# Substitutions at the interface between a nanobody and a transmembrane protein

The target is a transmembrane protein, possibly a single domain of it, with the sequence: MDNSTLHHAIISSFLTNQRPPTISEIATHFKCSESTARKGLRDLADYHGVVLHPHSDEVWVAHPFSAAPTTCIVSSGEHKWWGNCAWCSLGVMQLAGGNATLNTRLGAIGDEVSITVENGEVVRQRLRYTLSNSDAECLG

The starting binder is a 114-residue nanobody (VHH) with the sequence: QVQLVESGGGLVQAEGSLRLSCLVSGDLLLAHDVGWYRQAPGKQREFVARIEVFGGPTYADSVRGRFTISKDNSKKTLYLQMGSLQPEDTAVYYCRLFDYRYYWGQGTQVTVSS

Computed backbone of the complex, before any changes:
Amino acid sequence: MDNSTLHHAIISSFLTNQRPPTISEIATHFKCSESTARKGLRDLADYHGVVLHPHSDEVWVAHPFSAAPTTCIVSSGEHKWWGNCAWCSLGVMQLAGGNATLNTRLGAIGDEVSITVENGEVVRQRLRYTLSNSDAECLG
Amino acid sequence: QVQLVESGGGLVQAEGSLRLSCLVSGDLLLAHDVGWYRQAPGKQREFVARIEVFGGPTYADSVRGRFTISKDNSKKTLYLQMGSLQPEDTAVYYCRLFDYRYYWGQGTQVTVSS
Repeated sequence: MDNSTLHHAIISSFLTNQRPPTISEIATHFKCSESTARKGLRDLADYHGVVLHPHSDEVWVAHPFSAAPTTCIVSSGEHKWWGNCAWCSLGVMQLAGGNATLNTRLGAIGDEVSITVENGEVVRQRLRYTLSNSDAECLG
Repeated sequence: QVQLVESGGGLVQAEGSLRLSCLVSGDLLLAHDVGWYRQAPGKQREFVARIEVFGGPTYADSVRGRFTISKDNSKKTLYLQMGSLQPEDTAVYYCRLFDYRYYWGQGTQVTVSS
């Protein structure tokens, strides 16, 4: 199982199914045992192509995607993805074909940001924050 | 690099059948969703069918039940089996690799006569 081929297949699964493939799905697709699929994933992780869950060997991160919820949500049509970070999420929008909206937060408790890209160009940027009589509610 | 080579087009009578093939370079069938689009004269290129890396096929409504997409990773070939062909299926058929760079083949002509 070649690292490049496995990595691209994982990215395709994120794009199409909004999640990574399971170990069983990898084994079936590559016509190998689950043990061989796990070894392929570990080899790819040693090459820094993915981050695996420590005990299950399931894919947790394959840049620019996260399998777990993050503060970075990219939408395109009916599809939604979690970006691993705000900068990674620009990569998600490019992989989705350049017609997408990113909704994210700046930092752990920062203001909400919305960025819309059409045909690979940013066409809208919105910053949503609350300025009240007490700015202490908006601490970073 | 990415190469996609379509073949199997031709002239066929209405209600006939035809199988298109697309030879795909490298291990790209194992790594990417792949599919077929078509373009009739004077019309925009339209989606026909897609087969996912980890999943089943999807079809345009206009071909569902008549066309079957499949792949053979060992032969590095994507197929489109077209049945119950009608004159409105006349088009150039393009193989596509689903990547943000929009890789396409050169196309193969399908002509359905009445």

The site is mostly helical. One target helix presents T5, H8, A9, S12 and T16 to the binder's CDR1 and CDR2 loops. Target A9, S13, P21, E25, I26 and H29 together receive binder F54, target H29 and F30 meet binder L30, and target L95 touches Y100 of CDR3. Residues are numbered sequentially along each chain, not by an antibody scheme.

All structures and binding outcomes here are computed, not measured. Each variant is built on and compared with the parent sequence, meaning the best design up to that point.

## CDR1 and the contacts around target T16

Compared with the parent sequence, the binder carrying A31R shows a large loss of predicted affinity. Binder A31 packs against target T5 and H8, and its backbone hydrogen-bonds to S12. The arginine variant yields no reliable model of the complex. A long, charged side chain may be hard to accommodate with the neighbouring residues as they stand.

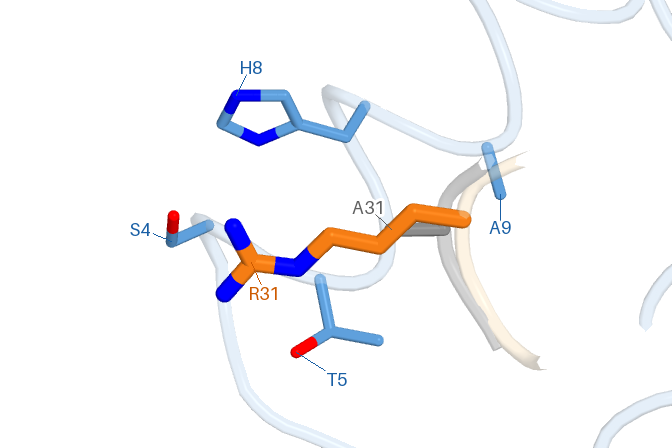
A31R beside target S4, T5, H8 and A9, with the old side chain in gray, the new one in orange and target residues in blue. The close-ups each come from a single predicted structure, whose polar contacts are dashed; a bond that most other predictions lack is treated as absent in the text.

The L30F+Y100W variant sharply reduces predicted binding. Binder L30 lies against target H29 and F30 and makes a backbone hydrogen bond to H29, while binder Y100 rests on target L95. Both replacements are bulkier and could crowd these contacts, but the variant cannot be placed with confidence, and neither substitution can be singled out.

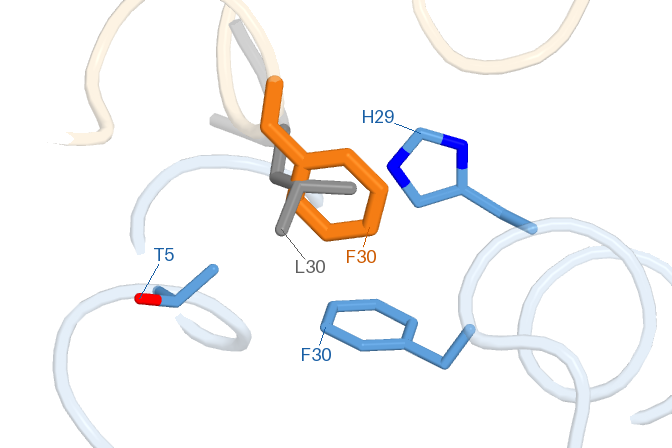
L30F with target T5, H29 and F30.

For D27S+D33L, the computed verdict is a strongly impaired binder. In the parent sequence, binder D27 touches target T5 and binder D33 hydrogen-bonds to target T16. A leucine side chain cannot make that bond, which is one plausible cost, although no dependable pose emerges and the two changes are not separated.

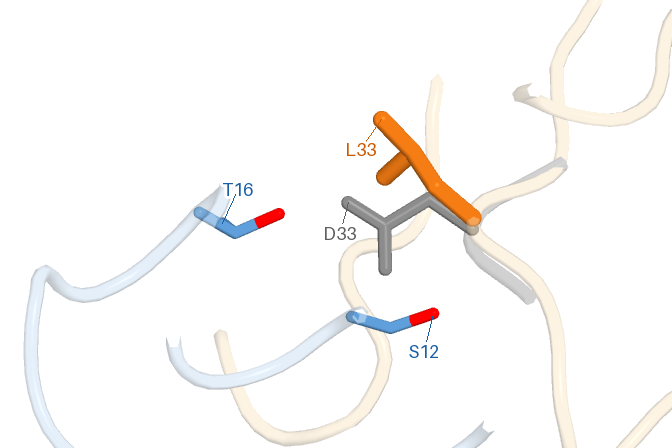
D33L near target S12 and T16, with the variant laid onto the earlier design's pose.

R50W appears highly detrimental to predicted binding. Binder R50, in CDR2, also hydrogen-bonds to target T16, and without it the binding arrangement becomes uncertain. A rigid indole probably cannot reproduce the reach and geometry of the arginine at this polar spot.

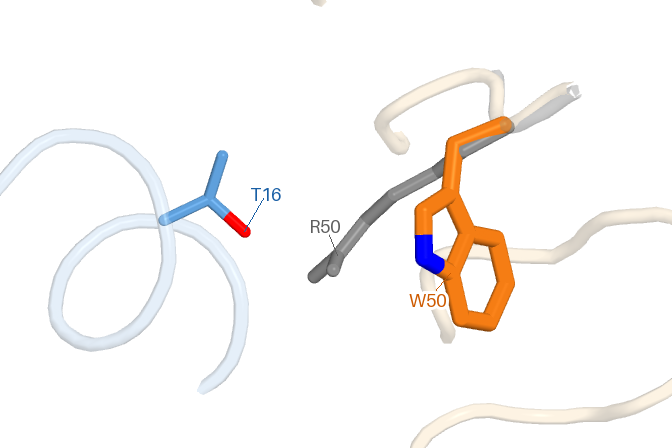
R50W near target T16, with the variant laid onto the earlier design's pose.

With A31S+D33Q+Y100W, the direction of predicted binding is downward. The substitutions affect the binder's contacts with target T5, H8 and S12 (position 31), T16 (position 33) and L95 (position 100). Glutamine can still form hydrogen bonds but is longer than aspartate and uncharged. No trustworthy pose shows which change matters.

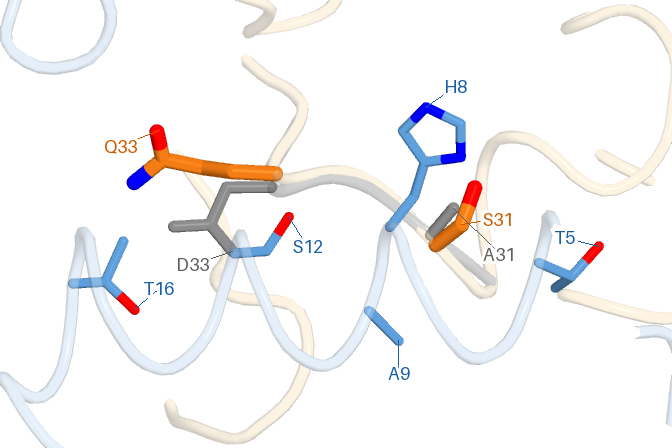
A31S and D33Q with target T5, H8, A9, S12 and T16.

## CDR2 and the neighbouring CDR1 positions

Compared with the parent sequence, the binder carrying E52K shows a gain in predicted affinity. Binder E52 only packs against target T16, whereas the lysine hydrogen-bonds to target N17. Binder D33 also comes to pack on T16, and A31 loses its contact with T5. The long, flexible amine-bearing chain seems well suited to reaching the asparagine, though the small readjustment around it may also contribute. E52K enters the parent sequence.

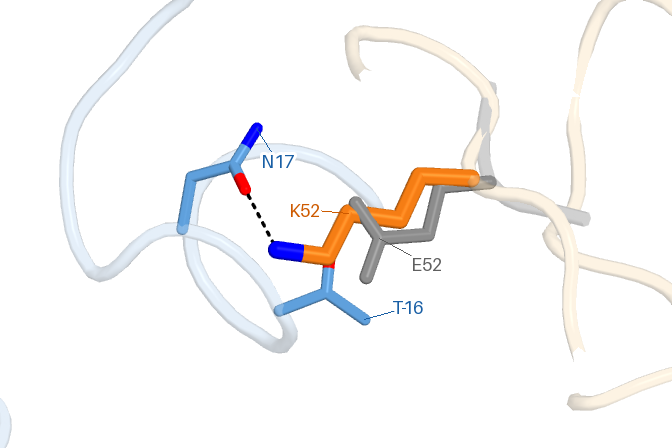
E52K with target T16 and N17.

The D33Q+V53Q variant greatly weakens predicted binding. Binder D33 both touches and hydrogen-bonds to target T16. Binder V53 packs against target A9 and H29, with a backbone hydrogen bond to H29. Longer, neutral amides may fit poorly in place of these short side chains, but the model settles on no clear pose and the cost cannot be apportioned.

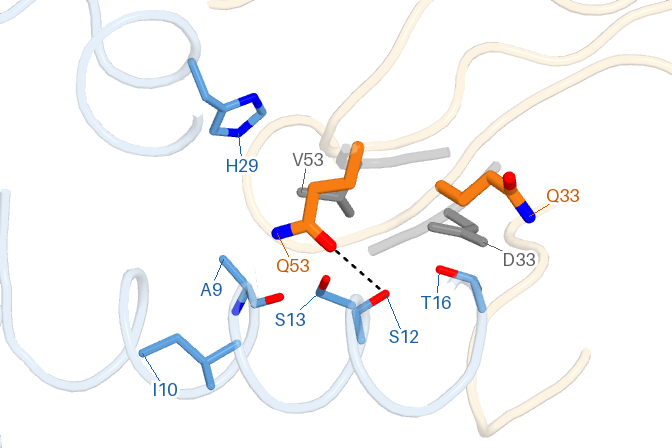
V53Q and D33Q with target A9, S12, S13, T16 and H29.

For A31D+D33N, the computed verdict is a severely impaired binder, with no reliable placement on the target. The pair moves a negative charge from binder position 33, beside target T16, to position 31, which lies against target H8. Asparagine keeps roughly the shape of aspartate, so either the lost charge or the new one may be responsible.

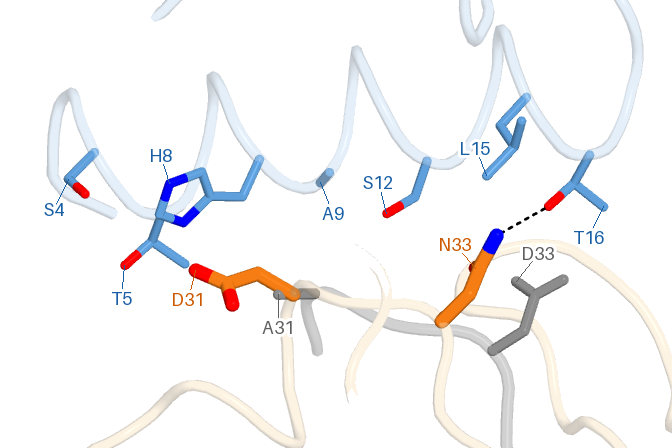
A31D and D33N with target T5, H8, A9, S12 and T16.

K52N appears strongly detrimental to predicted binding. Binder K52 hydrogen-bonds to target N17, and the asparagine variant gives no convincing complex. The shorter side chain may not reach N17, but the contacts alone do not explain so large a loss, since the starting design docks without that bond.

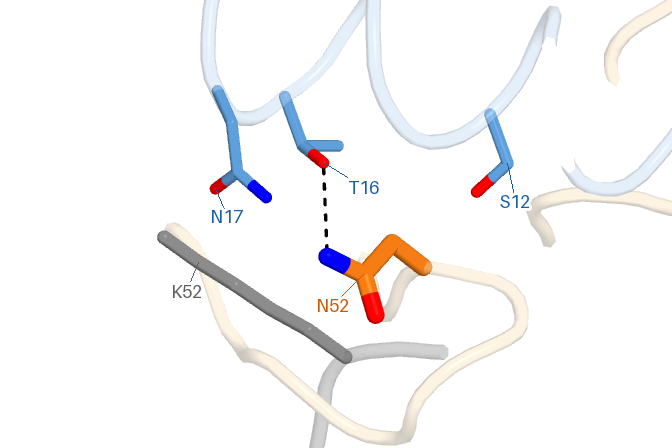
K52N with target S12, T16 and N17.

With L29N, predicted binding moves downward. Binder L29 only grazes target H29, and the asparagine makes no lasting contact, yet the whole pose shifts. Binder L30 loses its packing and backbone hydrogen bond to target H29, and A31 comes away from H8. New hydrogen bonds, from binder H32 and the F98 backbone to target H8 and from K52 to the T16 backbone, evidently do not compensate. The leucine may help to hold CDR1 in shape.

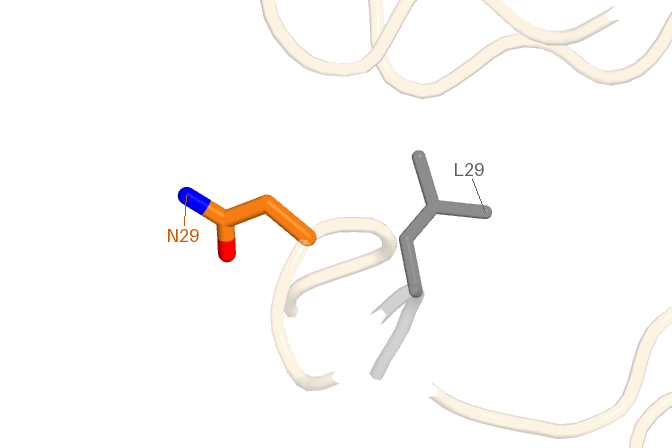
L29N, with no target residue close enough to be drawn.

Compared with the parent sequence, the binder carrying F54N shows a large loss of predicted affinity. Binder F54 nestles among target A9, S13, P21, E25, I26 and H29, and its backbone hydrogen-bonds to N17. The variant has no well-defined pose. A small polar amide presumably leaves unfilled the space where the ring meets the nonpolar parts of these residues.

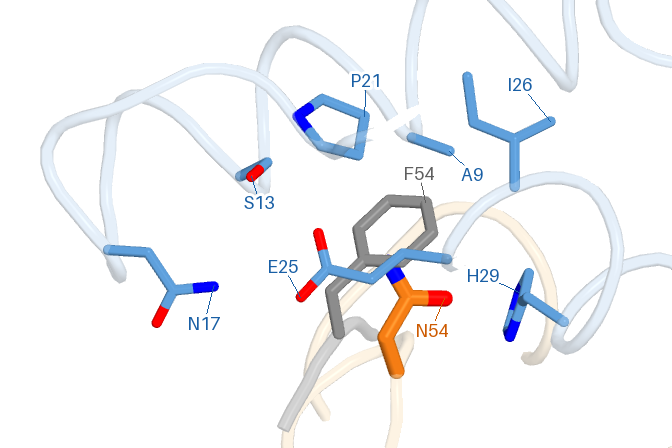
F54N among target A9, S13, N17, P21, E25, I26 and H29, with the variant laid onto the earlier design's pose.

## The surfaces around target H8, H29 and L95

The A31R+H32W variant improves predicted binding. Where binder A31 packs on target H8 and bonds to S12 through its backbone, R31 packs against and hydrogen-bonds to S4, T5 and H8. Binder H32 only brushes H8 and S12, whereas the larger W32 lies against H8, I11 and S12. Binder D27 gains a hydrogen bond to target T5 but also approaches the like-charged target D2.

A31R alone is strongly unfavourable in the starting design, so its effect appears to depend on context. The tryptophan may seat the loop so that the arginine can reach its polar partners, but K52 is also present now, and H32W is not tested alone. Both substitutions join the parent sequence.

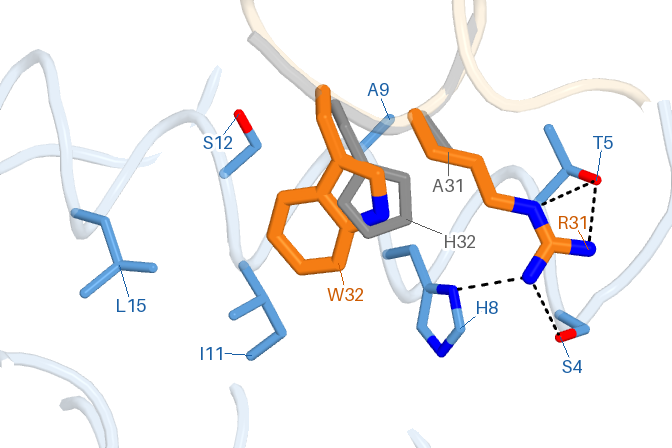
A31R and H32W with target S4, T5, H8, I11 and S12.

For L29M+L30I+Y100R, the computed verdict is an equivalent binder. Binder M29 loses the faint touch of L29 on target H29. Binder I30 keeps the backbone bond to H29 and the packing on target H29 and F30, though not on T5, and R100 packs on target L95 as the tyrosine does. Binder Y102 gains a hydrogen bond to the L95 backbone, D27 moves away from target D2, and R31 stops packing on S4. The main contacts survive and the small changes may offset one another. The parent sequence is retained.

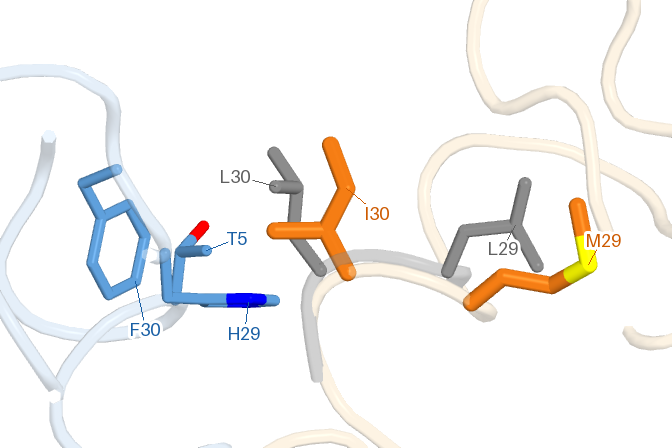
L30I and L29M with target T5, H29 and F30.

V53D appears highly detrimental to predicted binding. Binder V53 packs against target H29, and the aspartate variant cannot be docked with confidence. Since the two side chains are similar in size, the likely cost is burying a charge at a contact suited to a nonpolar group.

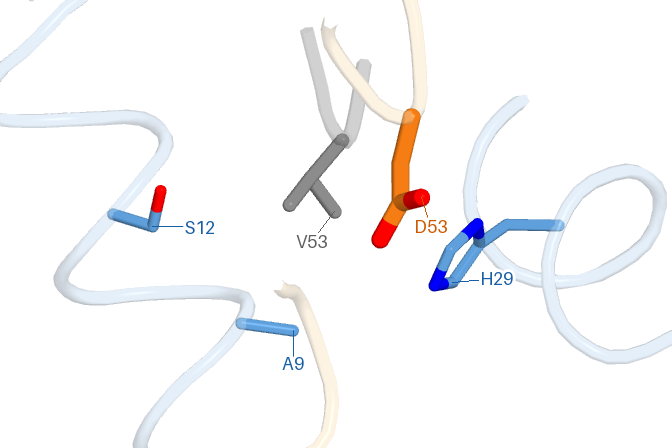
V53D near target A9, S12 and H29, with the variant laid onto the earlier design's pose.

With K52A+D99A+Y100F, the direction of predicted binding is upward. Binder A52 gives up the hydrogen bond to target N17 and only grazes T16, so that bond is dispensable in this combination. Position 99 makes no persistent target contact as either aspartate or alanine. Binder F100 keeps the packing on target L95 and adds H8. A ring without the hydroxyl may sit more comfortably there, but no variant isolates its contribution. All three substitutions are carried forward.

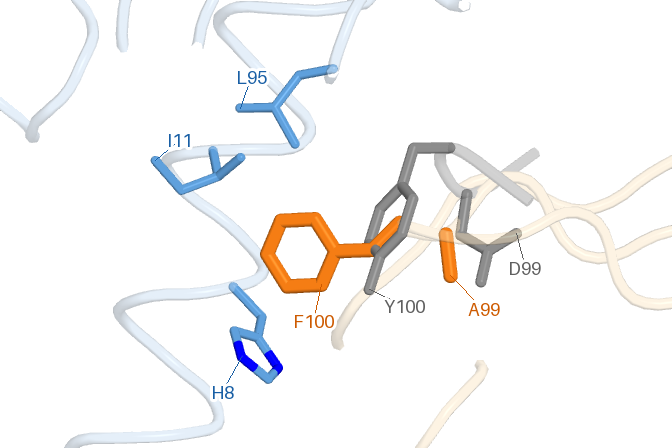
Y100F and D99A with target H8, I11 and L95.

## The resulting interface

The best design overall carries A31R+H32W+E52A+D99A+Y100F. It is predicted to bind far better than the starting design, with moderate confidence in the modelled interface. Its sequence is: QVQLVESGGGLVQAEGSLRLSCLVSGDLLLRWDVGWYRQAPGKQREFVARIAVFGGPTYADSVRGRFTISKDNSKKTLYLQMGSLQPEDTAVYYCRLFAFRYYWGQGTQVTVSS

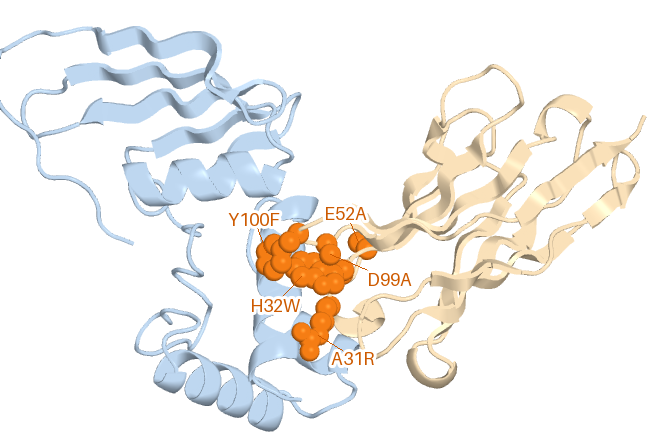
The whole final complex, with the target in pale blue, the binder in pale orange and side chains that differ from the start as orange spheres.

The predictions favor a nonpolar CDR2 anchor, with an aromatic ring at binder 54 among target A9, P21, I26 and H29, and a small hydrophobic residue at 53. Binder 30 suits leucine or isoleucine against target H29, supported by a nonpolar residue at 29. Around target H8, they favor R31 together with W32, pairing hydrogen bonds to S4, T5 and H8 with broad packing on H8, I11 and S12. Phenylalanine at 100 spans target H8 and L95. At target T16, they favor keeping binder D33 and R50 as hydrogen-bonding partners, while position 52 accepts lysine or, in combination, alanine.

The predictions disfavor asparagine at binder 29, 52 or 54, aspartate at 53, tryptophan at 50, and R31 on its own in the starting sequence. Replacing D33 or introducing F30 or W100 also accompanies predicted losses, but only alongside other substitutions, so the case against each is less certain.